Biochemist: The target is a DUF4258 domain-containing protein: MHFIYRTHAIERMFQRDVNEEDVEHVVKNGEIIESYPDDYPYPSFLVLGYFNKRPLHVVYARDEAENVIVITVYEPTAEKWMEDLKTRRER

The starting minibinder is: SNQEEKGRIMARIMGLLSTARGNGFEEVIRFLEYFRDKFKTTPPTAKFLRQMRGALNLTRRVIKRKLQ

A model of the two together, with the target as the first chain:
């Protein structure tokens, strides 16, 4: 399994002090909670996982060669997510 | 020391930026310019330098992949 990072994801990892091992752990062991079938150039997925007891959301896609393309990462907040960190607070 | 590492990290930024500019990798250029400017205005704590090294390692991989 090969991971490819978009520069946007690298910026977010830098800002949030998230390293490569944290992201890869979440993608491999986390729960897919949303999918975005219309994303270009590939459909993407939102995964929830935990690193150092902190929650992390990772948005990734898979290309034709089965590389994992990391699009962005962030720590979910109560402003946008219910307490389970899986259900969006609507509007 | 943190000052010596700051010098090495700046050299890495400029080297990667030179490569990205020579190949027209505009997204990478803009991203590296952001880091260069951030580096100038942020005190070089050990934590900041570690975060910067991590980001630059990943950015180098982006450039390497684009060159393949």

Structural biologist: The structures, and whether each change strengthens, weakens or maintains binding, are all computed rather than measured.

Biochemist: What happens when binder methionine 52 goes to valine?

Structural biologist: Predicted binding is unchanged, so methionine stays. Both side chains reach from helix 3 to the target's Phe14, suggesting that a smaller hydrophobic group can also serve against this ring.

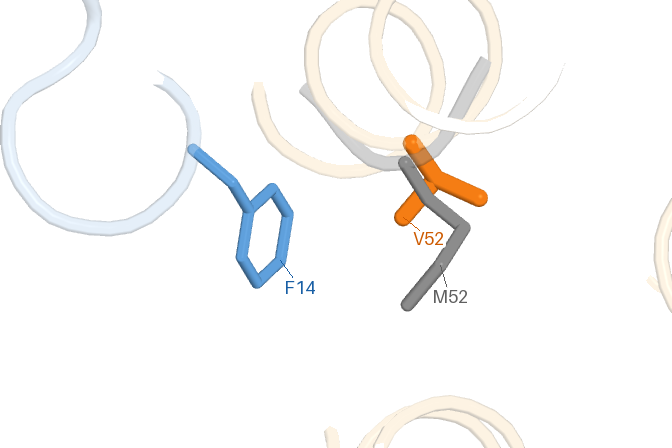
Methionine 52 to valine beside target Phe14, with the old side chain gray, the new one orange and the target blue. Here and below, any dashes link polar atoms that lie close in one sampled model; the text follows the consensus of the predictions, so the two can differ.

Biochemist: And lysine 47 to serine?

Structural biologist: This mutant is expected to be a stronger binder and becomes the working design. Lysine, on helix 3, lies against target Asp17, which serine only grazes. Meanwhile binder Tyr34 gains contact with target Phe14, so the benefit may be indirect.

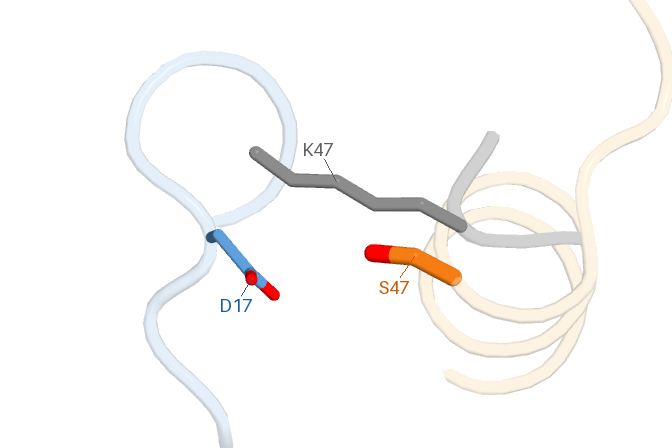
Lysine 47 to serine, with target Asp17.

Biochemist: What about arginine 50 to alanine?

Structural biologist: It is predicted to be very damaging, and arginine stays. Alanine cannot form the salt bridge that this helix 3 arginine makes with target Asp17. That may explain the loss, though the mutant has no reliable modelled pose to inspect.

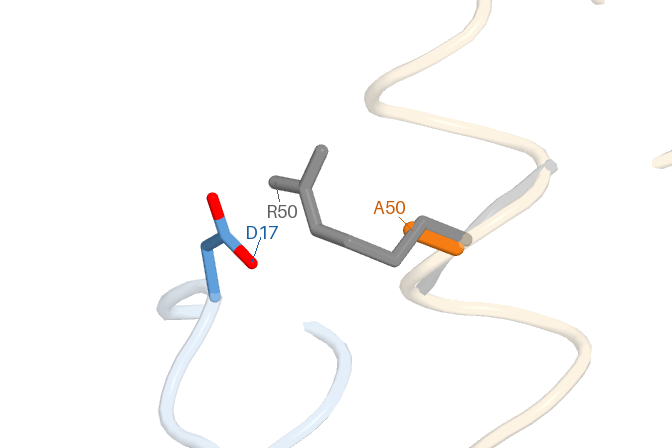
Arginine 50 to alanine, overlaid on the earlier pose near target Asp17.

Biochemist: Suppose we combine phenylalanine 35 to serine, glutamine 51 to phenylalanine and arginine 61 to proline?

Structural biologist: Predicted binding is greatly reduced, and none is kept. In the working design, Phe35 touches target Phe14, Gln51 hydrogen-bonds to that residue's backbone, and Arg61 pairs with target Glu20. All three interactions are at risk, and proline could distort helix 3, but the blame cannot be apportioned.

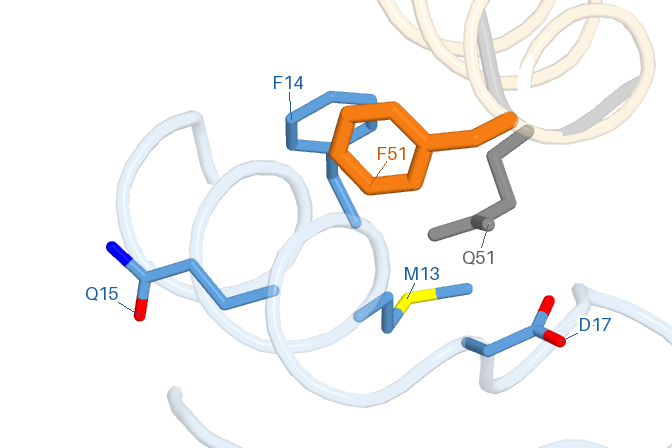
Glutamine 51 to phenylalanine, overlaid near target Met13, Phe14, Gln15 and Asp17.

Biochemist: How does methionine 52 to phenylalanine fare?

Structural biologist: It is predicted to be tolerated, without gain, so methionine remains. Contact with target Phe14 persists. Two hydrogen bonds disappear at little apparent cost, from binder Glu27 to target Thr7 and from binder Tyr34 to target Gln15.

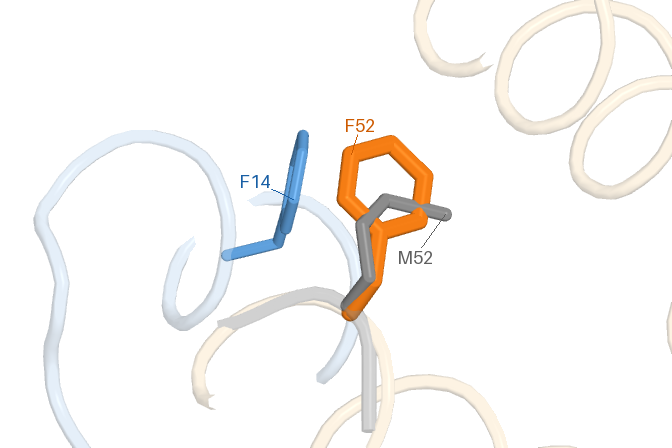
Methionine 52 to phenylalanine, with target Phe14.

Biochemist: And arginine 65 to lysine?

Structural biologist: The mutant is expected to be a weaker binder and is set aside. Arginine, late in helix 3, hydrogen-bonds to target His2 and rests against Ile4. Lysine only brushes target Ile4 and Asn67, so positive charge alone seems insufficient.

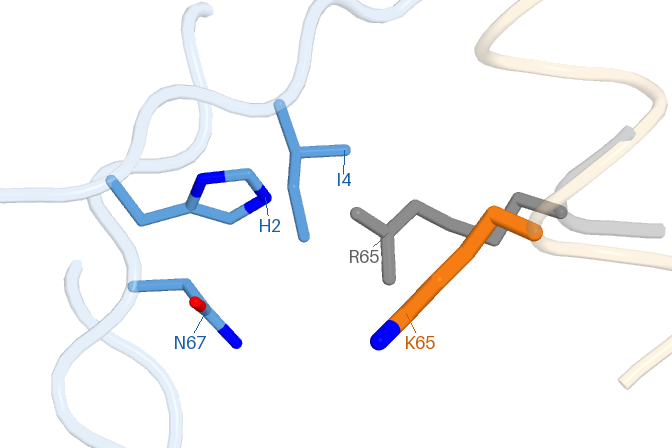
Arginine 65 to lysine, with target His2, Ile4 and Asn67.

Biochemist: What if methionine 52 to histidine comes with leucine 58 to phenylalanine?

Structural biologist: That is computed to be highly unfavorable, and neither is adopted. Leu58, on helix 3, nestles among target Tyr5, Ile10, Met13 and Glu20, where a rigid ring may not fit. Histidine also brings polarity next to target Phe14. Either could be responsible, and the mutant's placement is too uncertain to tell.

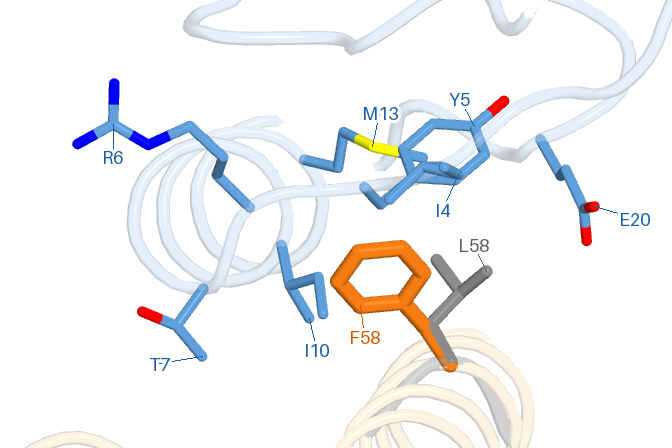
Leucine 58 to phenylalanine, overlaid among target residues including Tyr5, Ile10, Met13 and Glu20.

Biochemist: What of phenylalanine 31 to asparagine with arginine 65 to tyrosine?

Structural biologist: The pair is computed to be favorable, and both enter the working design. On helix 2, phenylalanine touches target Thr7 and Glu11, whereas asparagine stays against Thr7 and hydrogen-bonds to its backbone. Tyrosine gives up the bond to target His2 but still covers Ile4, and binder Phe35 gains contact with target Ile10. Neither change can be credited alone.

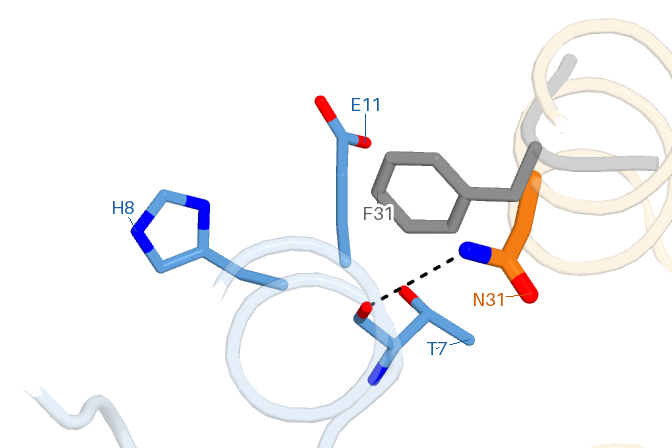
Phenylalanine 31 to asparagine, with target Thr7, His8 and Glu11.

Biochemist: How about glutamate 27 to threonine?

Structural biologist: Predicted binding is sharply reduced, so glutamate stays. It extends from helix 2 to target Thr7. Threonine is shorter, uncharged and less suited to a helix, any of which might matter, but no dependable pose emerges for it.

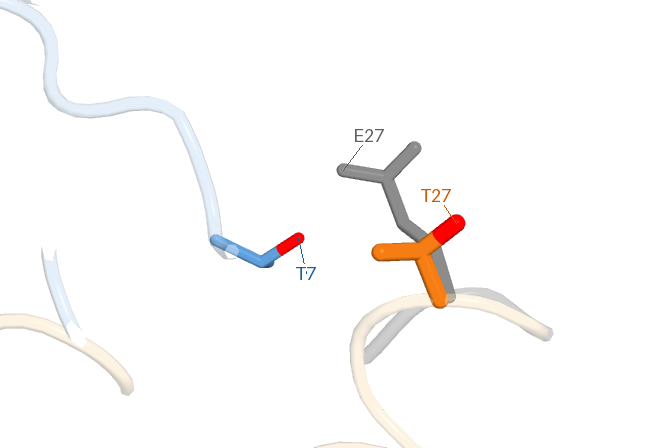
Glutamate 27 to threonine, overlaid near target Thr7.

Biochemist: And tyrosine 65 to isoleucine?

Structural biologist: The mutant is expected to bind about as well, and tyrosine is retained. Both lie against target Ile4, which suggests that nonpolar contact serves here with or without a ring.

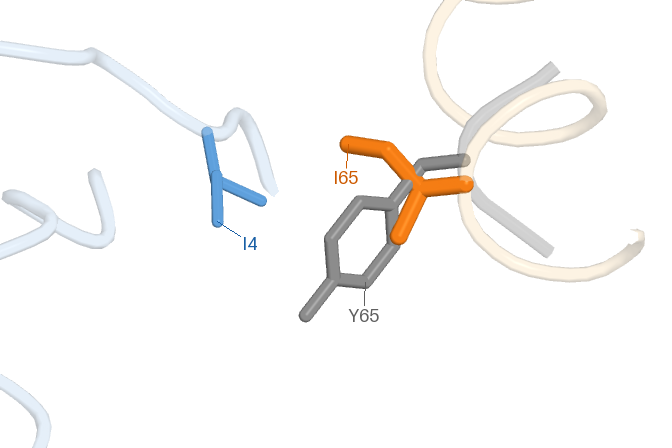
Tyrosine 65 to isoleucine, with target Ile4.

Biochemist: What does glutamate 27 to arginine do?

Structural biologist: It is predicted to be severely damaging and is dropped. Arginine is long and comfortable in a helix, yet cannot stand in for glutamate beside target Thr7. Taken with the threonine mutant, this points toward the carboxylate, a good hydrogen-bond acceptor, as the useful feature.

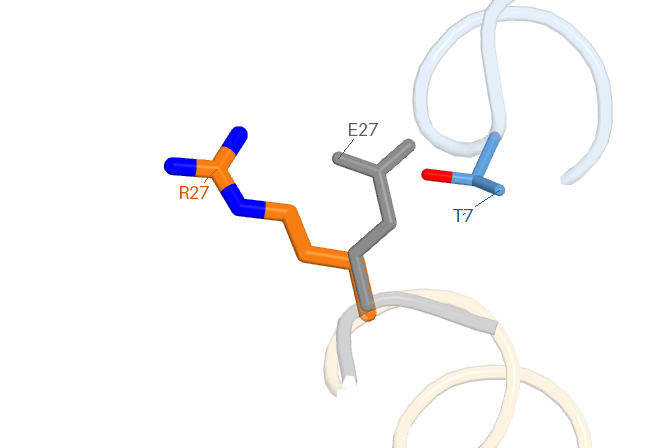
Glutamate 27 to arginine, overlaid near target Thr7.

Biochemist: And glutamate 27 to isoleucine together with phenylalanine 48 to leucine?

Structural biologist: This is expected to be a far weaker binder, so the working design stands. Isoleucine removes the carboxylate near target Thr7, while leucine replaces a helix 3 ring that meets target Phe14. The other Glu27 mutants suggest that the first change could suffice, leaving the effect of leucine unknown.

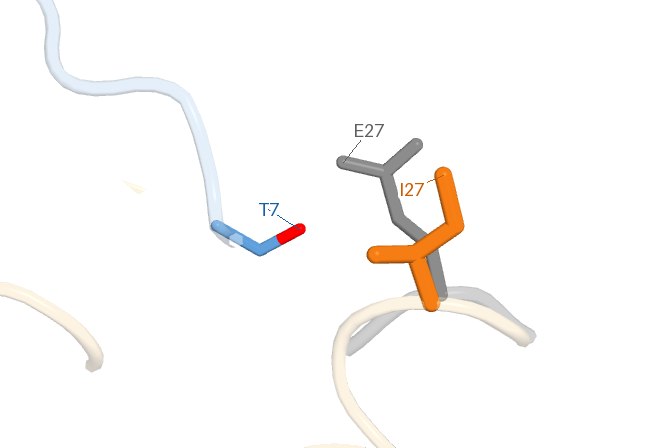
Glutamate 27 to isoleucine, overlaid near target Thr7.

Biochemist: What comes of tyrosine 34 to tryptophan, serine 47 to histidine and leucine 58 to phenylalanine?

Structural biologist: The combination is computed to be strongly unfavorable and is discarded. Tyr34, on helix 2, touches target Glu11 and Phe14 and hydrogen-bonds to Gln15, an arrangement the bulkier tryptophan may not reproduce. Ser47 hardly meets the target. Both mutants with phenylalanine at 58 fare badly, hinting at crowding, though neither isolates it.

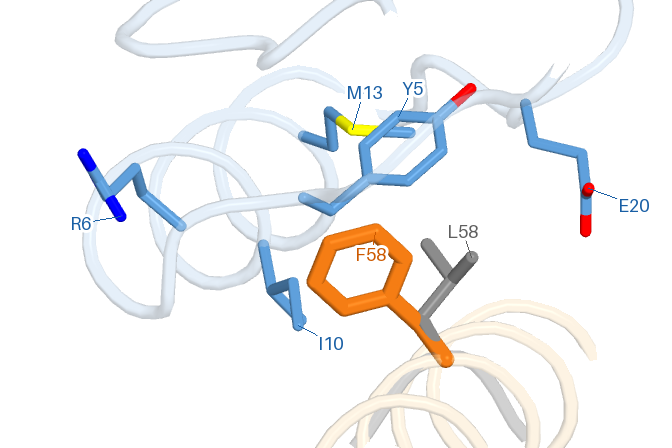
Leucine 58 to phenylalanine, overlaid near target Tyr5, Arg6, Ile10, Met13 and Glu20.

Biochemist: How about tyrosine 34 to lysine with glutamine 51 to histidine?

Structural biologist: Predicted binding is much reduced, and neither is carried forward. Lysine lacks the ring that lies on target Glu11 and Phe14, and histidine may miss glutamine's hydrogen bond to the Phe14 backbone. Without a trustworthy pose, both ideas remain conjecture.

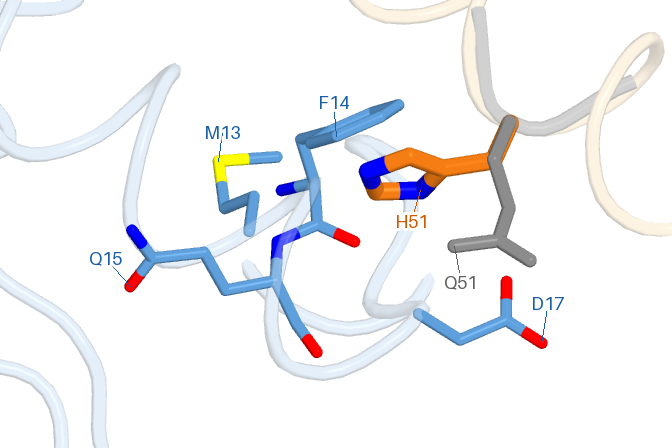
Glutamine 51 to histidine, overlaid near target Met13, Phe14, Gln15 and Asp17.

Biochemist: Suppose we take asparagine 31 to leucine, glutamine 51 to asparagine and lysine 64 to alanine?

Structural biologist: Predicted binding is improved, and all three join the working design. Leucine trades the hydrogen bond to target Thr7's backbone for broader contact across Thr7, Ile10 and Glu11. Asn51, a shorter amide, preserves the bond to target Phe14's backbone and the contacts with Phe14 and Asp17. Position 64, on helix 3, has no lasting contact either way. Leucine's wider coverage is a plausible cause, but is not tested separately. Binder Arg50 also loses its salt bridge to target Asp17, so that pairing appears dispensable here.

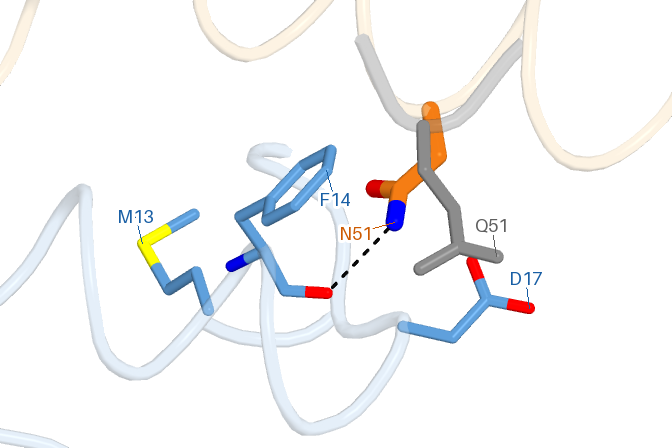
Glutamine 51 to asparagine, with target Met13, Phe14 and Asp17.

Biochemist: And tyrosine 34 to glutamate plus valine 62 to phenylalanine?

Structural biologist: Together they are predicted to be very damaging, and both are left out. Glutamate replaces the ring with a negative charge near target Glu11, inviting repulsion. Val62, on helix 3, only skims target Tyr5, Thr7 and Ile10, but there may be too little room for phenylalanine. The two effects cannot be separated.

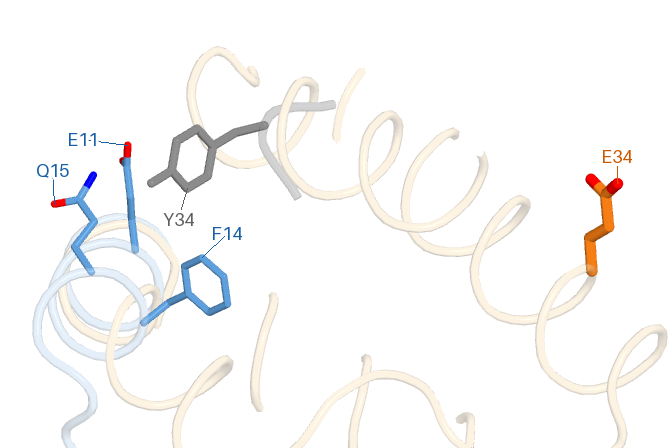
Tyrosine 34 to glutamate, overlaid near target Glu11, Phe14 and Gln15.

Biochemist: What about alanine 55 to tyrosine?

Structural biologist: Predicted binding is essentially unchanged, so alanine stays. From helix 3, alanine touches target Phe14. Tyrosine also reaches target Met13 and Val18 and hydrogen-bonds to both backbones. However, binder Asn51 lets go of target Phe14 and swaps its packing against Asp17 for a hydrogen bond, so gains and losses may cancel.

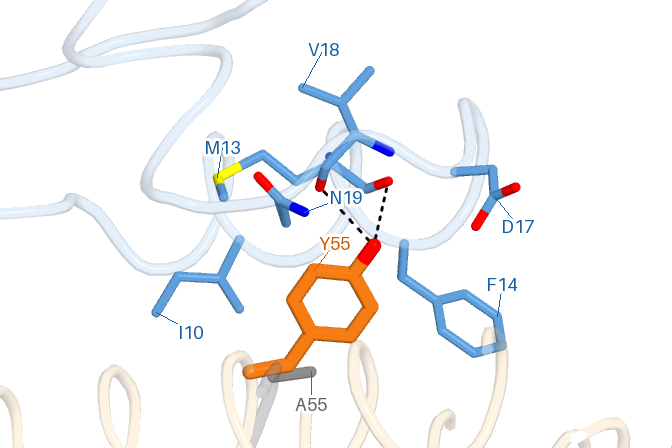
Alanine 55 to tyrosine, with target residues including Met13, Phe14, Asp17 and Val18.

Biochemist: Which design ranks best overall?

Structural biologist: The working design with Leu31, Ser47, Asn51, Ala64 and Tyr65, which is expected to be a far stronger binder than the start and has a confidently modelled interface. Its sequence is: SNQEEKGRIMARIMGLLSTARGNGFEEVIRLLEYFRDKFKTTPPTASFLRNMRGALNLTRRVIAYKLQ

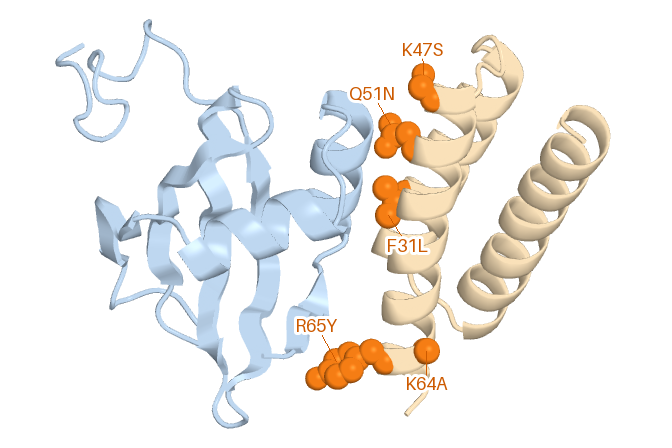
The final complex, with the target pale blue, the binder pale orange and side chains that differ from the start as orange spheres.

Biochemist: So what does this target want from a binder?

Structural biologist: The predictions favor a largely hydrophobic cradle around target Phe14, built from binder Tyr34, Phe35, Phe48, Met52 and Ala55, with Lys38 alongside. Leucines at 31 and 58 cover the neighboring surface around target Ile10, and tyrosine or isoleucine at 65 suits target Ile4. For polar contacts, they favor Glu27 beside target Thr7, an amide at 51 for the Phe14 backbone, and Arg61 against target Glu20. Serine is preferred to lysine at 47, while positions 52 and 55 allow some variation in size.

They argue against replacing Glu27, putting lysine at 65, or cutting Arg50 to alanine, even though its salt bridge is absent from the best design. Replacing Tyr34, placing phenylalanine at 58 or 62 and putting proline in helix 3 also look risky, but those warnings rest only on mutants with several changes.